The target is ribonuclease H.

Target sequence: MLKIYTDGACTGNPGPGGWGVAIYDGDQERTISGGDADTTNNRMELMAAIEGLRATTEQGVVTLYTDSQYVKNGITNWIQSWKRNGWKTAAKKPVKNKDLWLLLDEAVEGREVQWKWVKGHDGDPGNERADELARAAIA

Starting minibinder sequence: QSSSERDQLQQQAARLSRLLRQAEQLNRQSQNSEDRQQRQQLLQWARQALDQVQRGRVDNPQGMLDFINDLIEEIQDLIQFLRQQ

This is the structural model for those sequences.
């Protein structure tokens, strides 16, 4: 069972941000991260999930850990409504972060992703690792 | 940082609550049937976010603050849209 730990961080909103991913295959660890000089926390949380899934496309079943309620609410509730209504808000404006939501939807397509919604900073080594990577990557 | 973020979260949640009440009243009175379900979904998401803050069920305060600020903008846009009908 592949475990993917993800986290995003940002020093402002908007402002410099980073995302971090720690992937565990048994006792082997692989990490990826990236930064963005002008972003938001929620965009970095989405990027971490997207990049973690993209890095593991050959794995049939993965478990993805995130402490982001924004990612949780989107993937479990909002995205289905947005796909039906053409990605528009109730006031007929484009949904915020549509670009990343489309990428996340594509990354989960045809895969079995077991989402684990965790409390941030709860002492889990994988969660702490992803947080370290995200903060270190802040541009 | 965490304490300051939670204070800002409470402040913006209170603002969202006031805007949500206005939007709900306008939506109930609106004769515009176009996209009524989508408007109800936005209002429902705002109610759910406020409930999570009120119950202390916010694991990522910075992320929730970002989302509430986005909801405030969307609700303000909705209020303006409904008043122009």

All structures and binding outcomes here come from computation, and none has been measured.

## Arginine 57 and glutamine 62

Could R57Q/Q62Y give the binder a tighter hold on the target? No, the predicted hold stays similar to that of the parent, the best design so far.

The binder's loop residue 57 loses its backbone hydrogen bond to target Q69. In the binder's third helix, Q62 only grazes target C10 and N41, whereas tyrosine rests against C10 and T11 and hydrogen-bonds to the T11 backbone. These changes may cancel, or both may matter little. The starting design remains the parent.

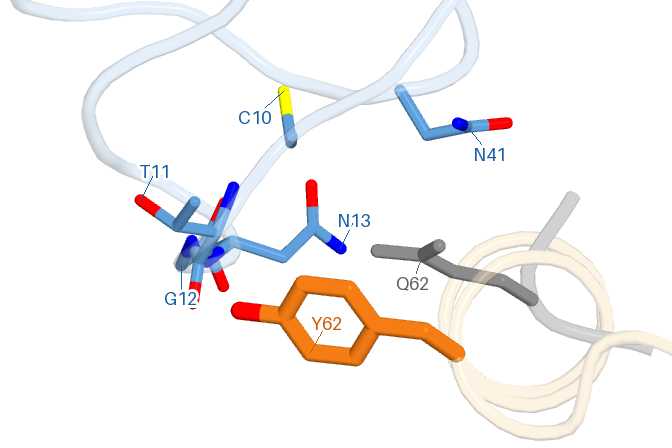
Q62Y near target C10, T11 and N41, with the old side chain gray, the new one orange and target residues blue. Each close-up shows one of several predicted models, with close polar atoms joined by dashes; the text counts only contacts that most of the models share.

## Arginine 39 and glycine 63

Which binds more strongly, R39F/G63L or the parent? The parent does, by prediction.

In the parent, R39 in the second helix lies against target A90, and the backbone of G63 in the third hydrogen-bonds to target N42. The variant cannot be placed reliably on the target. Leucine may suit that polar pocket poorly, but the phenylalanine could also be responsible.

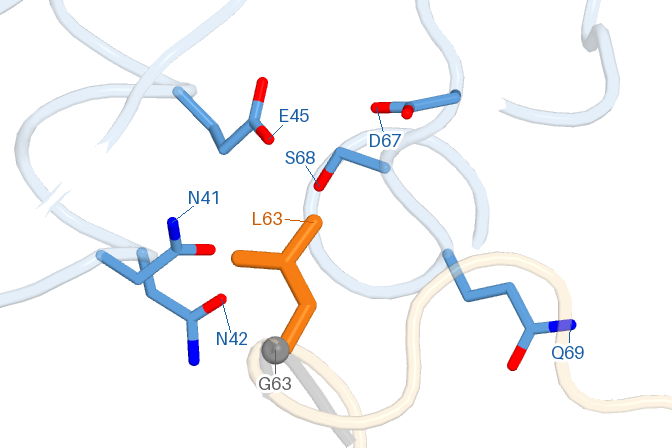
G63L, with the variant laid onto the parent's pose, near target N42, S68 and Q69.

## An acid at 57

Does binding get worse or better with R57E? Most likely neither, the prediction says.

The backbone hydrogen bond to target Q69 disappears again, and glutamate finds no lasting partner. Since even a charge reversal is tolerated, this loop position probably contributes little.

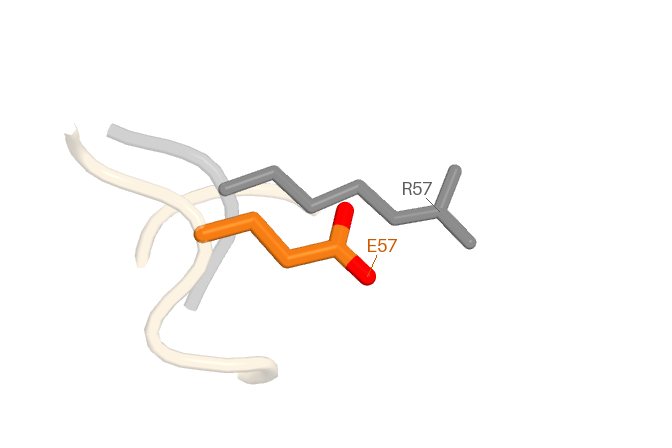
R57E, with no target residue close enough to be drawn.

## Positions 52, 57 and 66

Does the binder bind better with Q52M/R57L/D66N? No, it is predicted to bind about the same.

Methionine gives up the faint contact of binder Q52 with target Q69 and N73, and L57 stays clear of the target. In the third helix, D66 hydrogen-bonds to target N13, while asparagine merely brushes N13 and N41. None of the lost contacts seems essential.

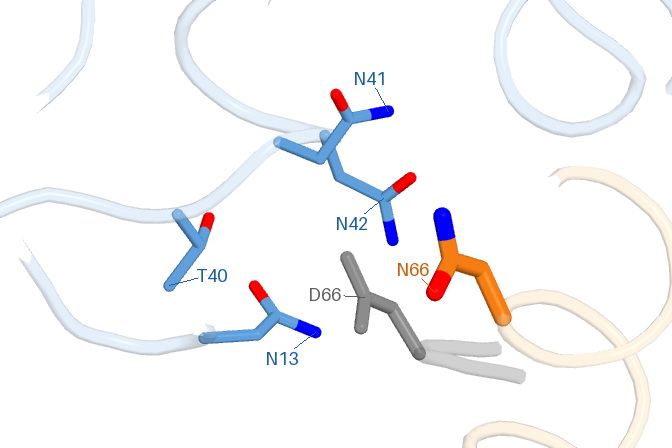
D66N beside target N13, N41 and N42.

## Tyrosine at 73

Is the E73Y design a poorer binder than the parent? Yes, it is predicted to be poorer.

E73, in the third helix, forms a salt bridge with target K96. Tyrosine has no negative charge to offer the lysine, and the modelled binding arrangement becomes uncertain. This lone edit suggests that the charge pair matters.

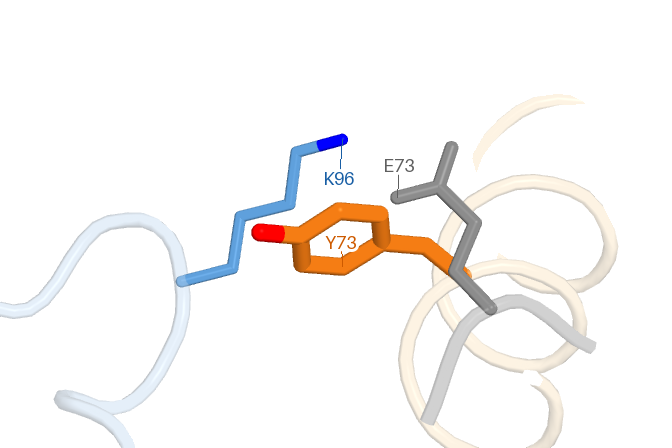
E73Y beside target K96.

## Positions 57, 73 and 74

Could R57Y/E73R/E74P tighten the hold? No, the predicted hold is far looser.

No dependable pose emerges, so the explanation rests on the parent. Arginine puts a positive charge where binder E73 pairs with target K96. Proline replaces E74, which leans on target T89, and may distort the third helix. Both look likelier causes than the edit at the tolerant position 57, though their effects cannot be separated.

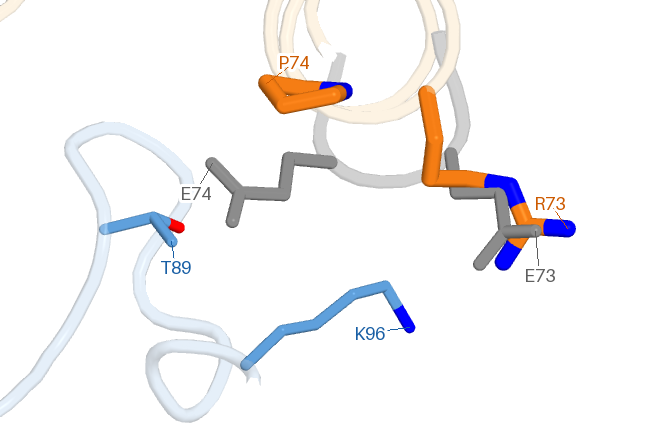
E73R/E74P near target T89 and K96.

## Aspartate 59 and glutamine 62

How does D59H/Q62R rank against the parent? The two look equivalent in predicted binding.

The binder's loop residue D59 touches target K119. Histidine keeps that contact, extends it to G120 and hydrogen-bonds to the K119 backbone, while R62 only skims target C10. The extra contacts bring no evident benefit, so the parent stays.

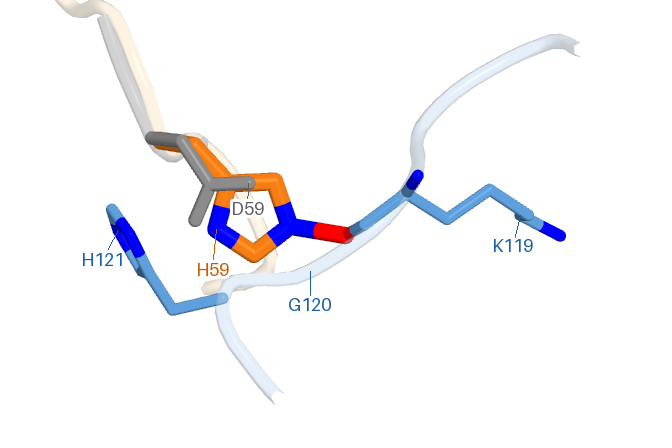
D59H, with the old binder laid onto the new pose, near target K119, G120 and H121.

## Acids at 34 and 59

Is binding worse or better with E34D/D59E? Probably neither, as modelled.

Both edits keep the charge and alter the reach of a binder loop residue. The shorter D34 loses the salt bridge to target K92, and the longer E59 still rests on target K119. The bridge from position 34 appears dispensable, perhaps because binder D35 also pairs with K92 in the parent.

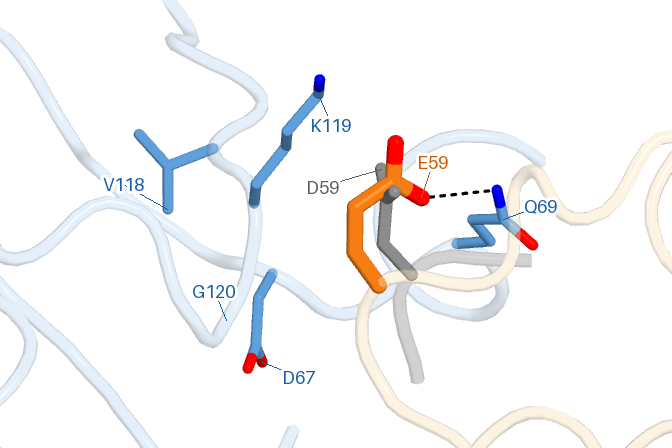
D59E near target V118, K119 and G120.

## Glutamate at 42

Does the binder bind better with L42E? Yes, it is predicted to bind far better.

L42, in the second helix, hardly reaches target A90. Glutamate settles against T89 and A90 and hydrogen-bonds to the A90 backbone, which leucine's side chain cannot do. Its charge probably also suits this lysine-rich target loop.

Elsewhere, binder N60 gains a hydrogen bond to target N41, binder Q62 moves against target C10, and binder E34 loses its bridge to K92. This design becomes the parent.

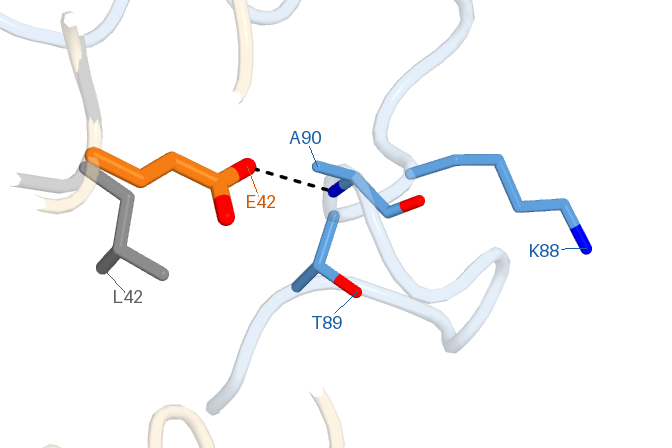
L42E beside target K88, T89 and A90.

## Arginine at 42

Is E42R a poorer binder than the new parent? Yes, the prediction makes it poorer.

Arginine lies against target W78, abandoning T89 and the backbone bond to A90. Nearby, binder Q38 loses its contacts with target N85, K88 and A90. New contacts, including a hydrogen bond from binder D70 to target N42, apparently cannot make up for the lost grip on the loop. E42 stays.

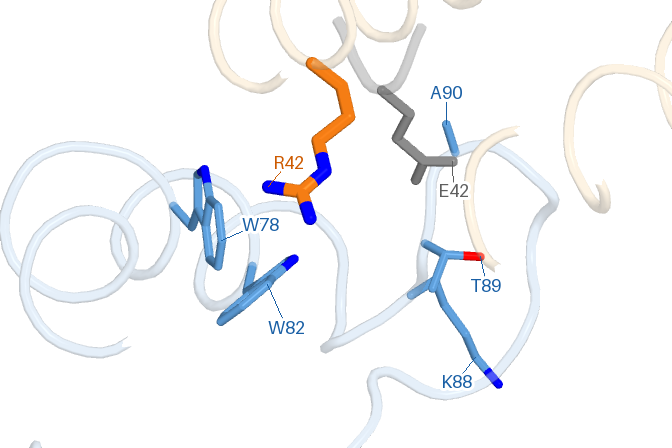
E42R among target W78, W82, T89 and A90.

## Arginine at 62

Could Q62R give a tighter hold? No, the computed hold stays similar.

In this parent, binder Q62 hydrogen-bonds to the backbones of target C10 and G12 and sits against C10 and N41. Arginine retains only the bond to C10. With tyrosine also tolerated earlier, position 62 seems undemanding.

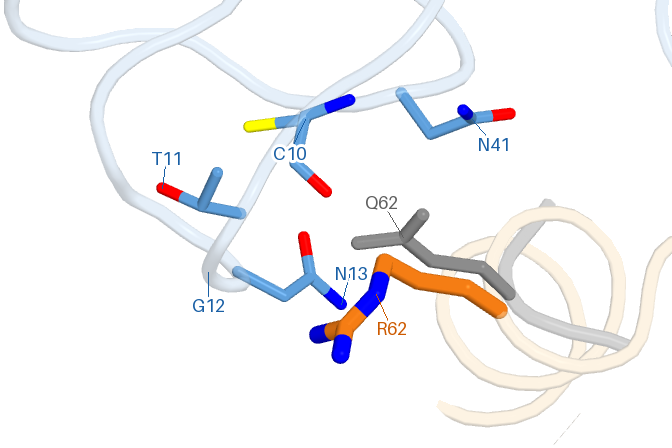
Q62R near target C10, G12 and N41.

## Asparagine at 57

Which binds more strongly, R57N or the parent? Neither, as they are predicted to be equivalent.

Like glutamine, glutamate and leucine before it, asparagine drops the binder's backbone bond to target Q69 and makes no steady contact in its place. The parent is kept.

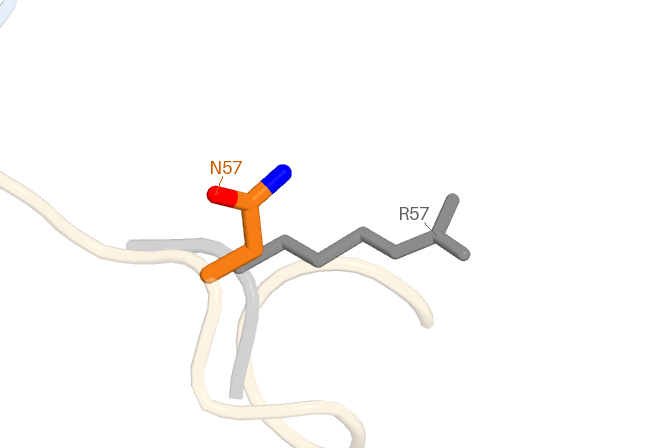
R57N, with no target residue near enough to be drawn.

## Glycine 63 and phenylalanine 81

Does binding get worse or better with G63E/F81Y? Better, most likely, according to the prediction.

E63 keeps the backbone bond to target N42 and supplies the side chain that glycine lacks. It nestles against target S68 and Y70, hydrogen-bonding to S68 and to the backbones of Q69 and Y70. Late in the third helix, Y81 covers target A91 and K92 just as phenylalanine does.

Binder N60 and Q62 lose hydrogen bonds in the process. The contacts point to E63 as the source of the gain, but neither edit is tested alone. Both pass into the new parent.

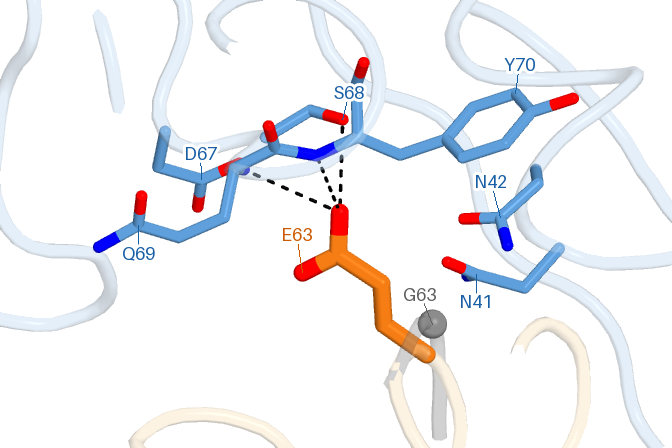
G63E among target N42, S68, Q69 and Y70.

## Positions 63, 77 and 81

Does the binder bind better with E63L/D77Q/Y81A? No, it is predicted to bind far worse.

L63 loses glutamate's hydrogen bonds and puts a greasy side chain against the target's polar N41, E45 and D67. Q77 cannot form the salt bridge that binder D77 makes with target K93. A81 still touches target A91 but falls short of K92. Each loss could contribute, and new contacts elsewhere do not rescue the design.

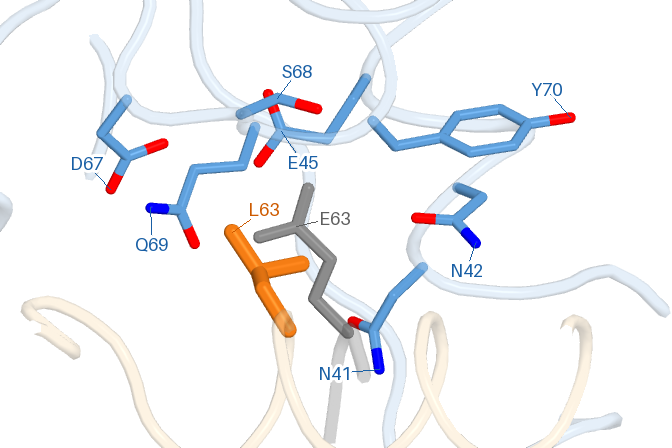
E63L among target N41, E45, D67, S68 and Y70.

## Positions 38, 69 and 74

Is Q38A/N69Q/E74D a poorer binder than the parent? No, it is predicted to be an equivalent one.

In the second helix, alanine gives up Q38's hydrogen bond to the target K88 backbone and its contact with N85, keeping only a light touch on A90. Meanwhile, the binder's new Q69 hydrogen-bonds to target N13, and its D74 forms a salt bridge with target K96. Gains may offset losses, and the parent stays.

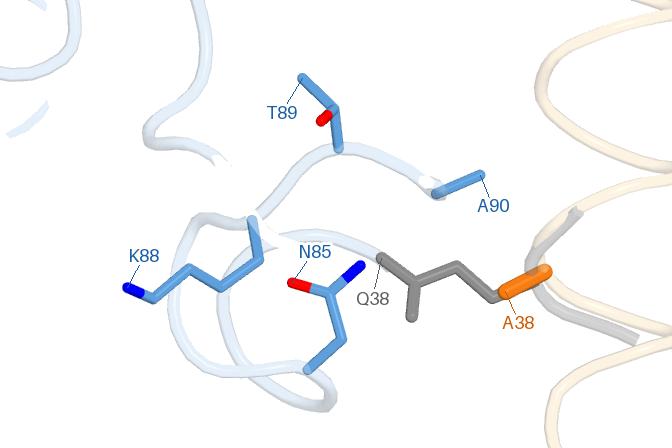
Q38A near target N85, K88 and A90.

## Positions 4, 38 and 71

Could S4R/Q38V/L71Y give a tighter hold? Yes, the predicted hold is tighter.

Position 4, in the first helix, makes no lasting target contact before or after. V38 sheds the contacts with target N85 and K88 but keeps a nonpolar one with A90. Y71, in the third helix, just reaches target W78, which leucine does not.

Binder D70 gains a salt bridge with target K96, and binder F67 and L78 come to rest on target Q69 and A90 respectively, while binder Q41 and D66 lose hydrogen bonds. The binder may be better seated, but the contacts single out no edit. All three are carried forward.

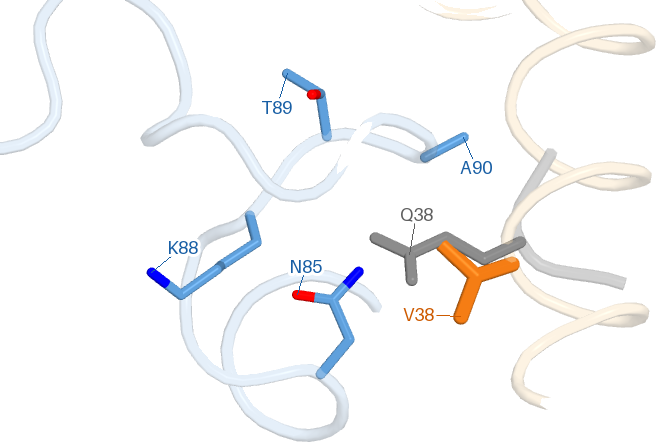
Q38V near target N85, K88 and A90.

## Lysine at 42

How does E42K rank against the parent? The parent is predicted to bind far more strongly.

Lysine still touches target A90, but its hydrogen bond goes to the K88 backbone instead of A90's. Binder V38, W45 and E63 also lose contact with target A90, S81 and Q69, respectively. As with arginine, a positive side chain cannot accept a backbone hydrogen bond and may be repelled by the loop's lysines. E42 stays.

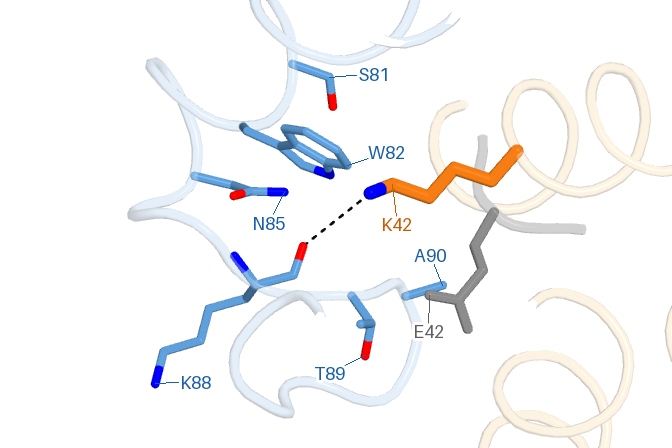
E42K near target K88, T89 and A90.

## What the target wants

The best design carries S4R/Q38V/L42E/G63E/L71Y/F81Y and is predicted to bind far better than the start, with a confidently modelled interface.

Final sequence: QSSRERDQLQQQAARLSRLLRQAEQLNRQSQNSEDRQVRQQELQWARQALDQVQRGRVDNPQEMLDFINDYIEEIQDLIQYLRQQ

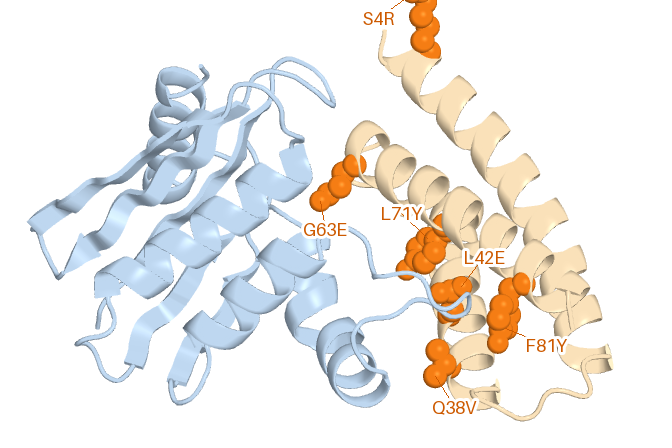
The final complex, with the target pale blue, the binder pale orange and side chains that differ from the start as orange spheres.

The predictions favor an acidic binder face, built from the second and third helices, against the target's lysine-rich loop. The clearest preference is for glutamate at binder position 42, bonded to the target A90 backbone. Glutamate also appears to suit position 63, against the backbone of target Q69 and Y70, though that evidence comes from combined edits. Binder E73 and D70 pair with target K96, D77 with K93 and D35 with K92, but only E73 is tested alone.

Nonpolar contacts complete the modelled interface. Binder W45 and F67, both untested, meet target W78, while V38 and L78 meet A90 and Y81 covers A91 and K92. Binder positions 34, 57, 59 and 62 tolerate change, with no predicted gain.

The predictions argue against a positive charge at binder position 42 and against giving up the acid at 73. Leucine at 63, proline at 74 and the pair D77Q/Y81A are also suspect, although they appear only alongside other edits.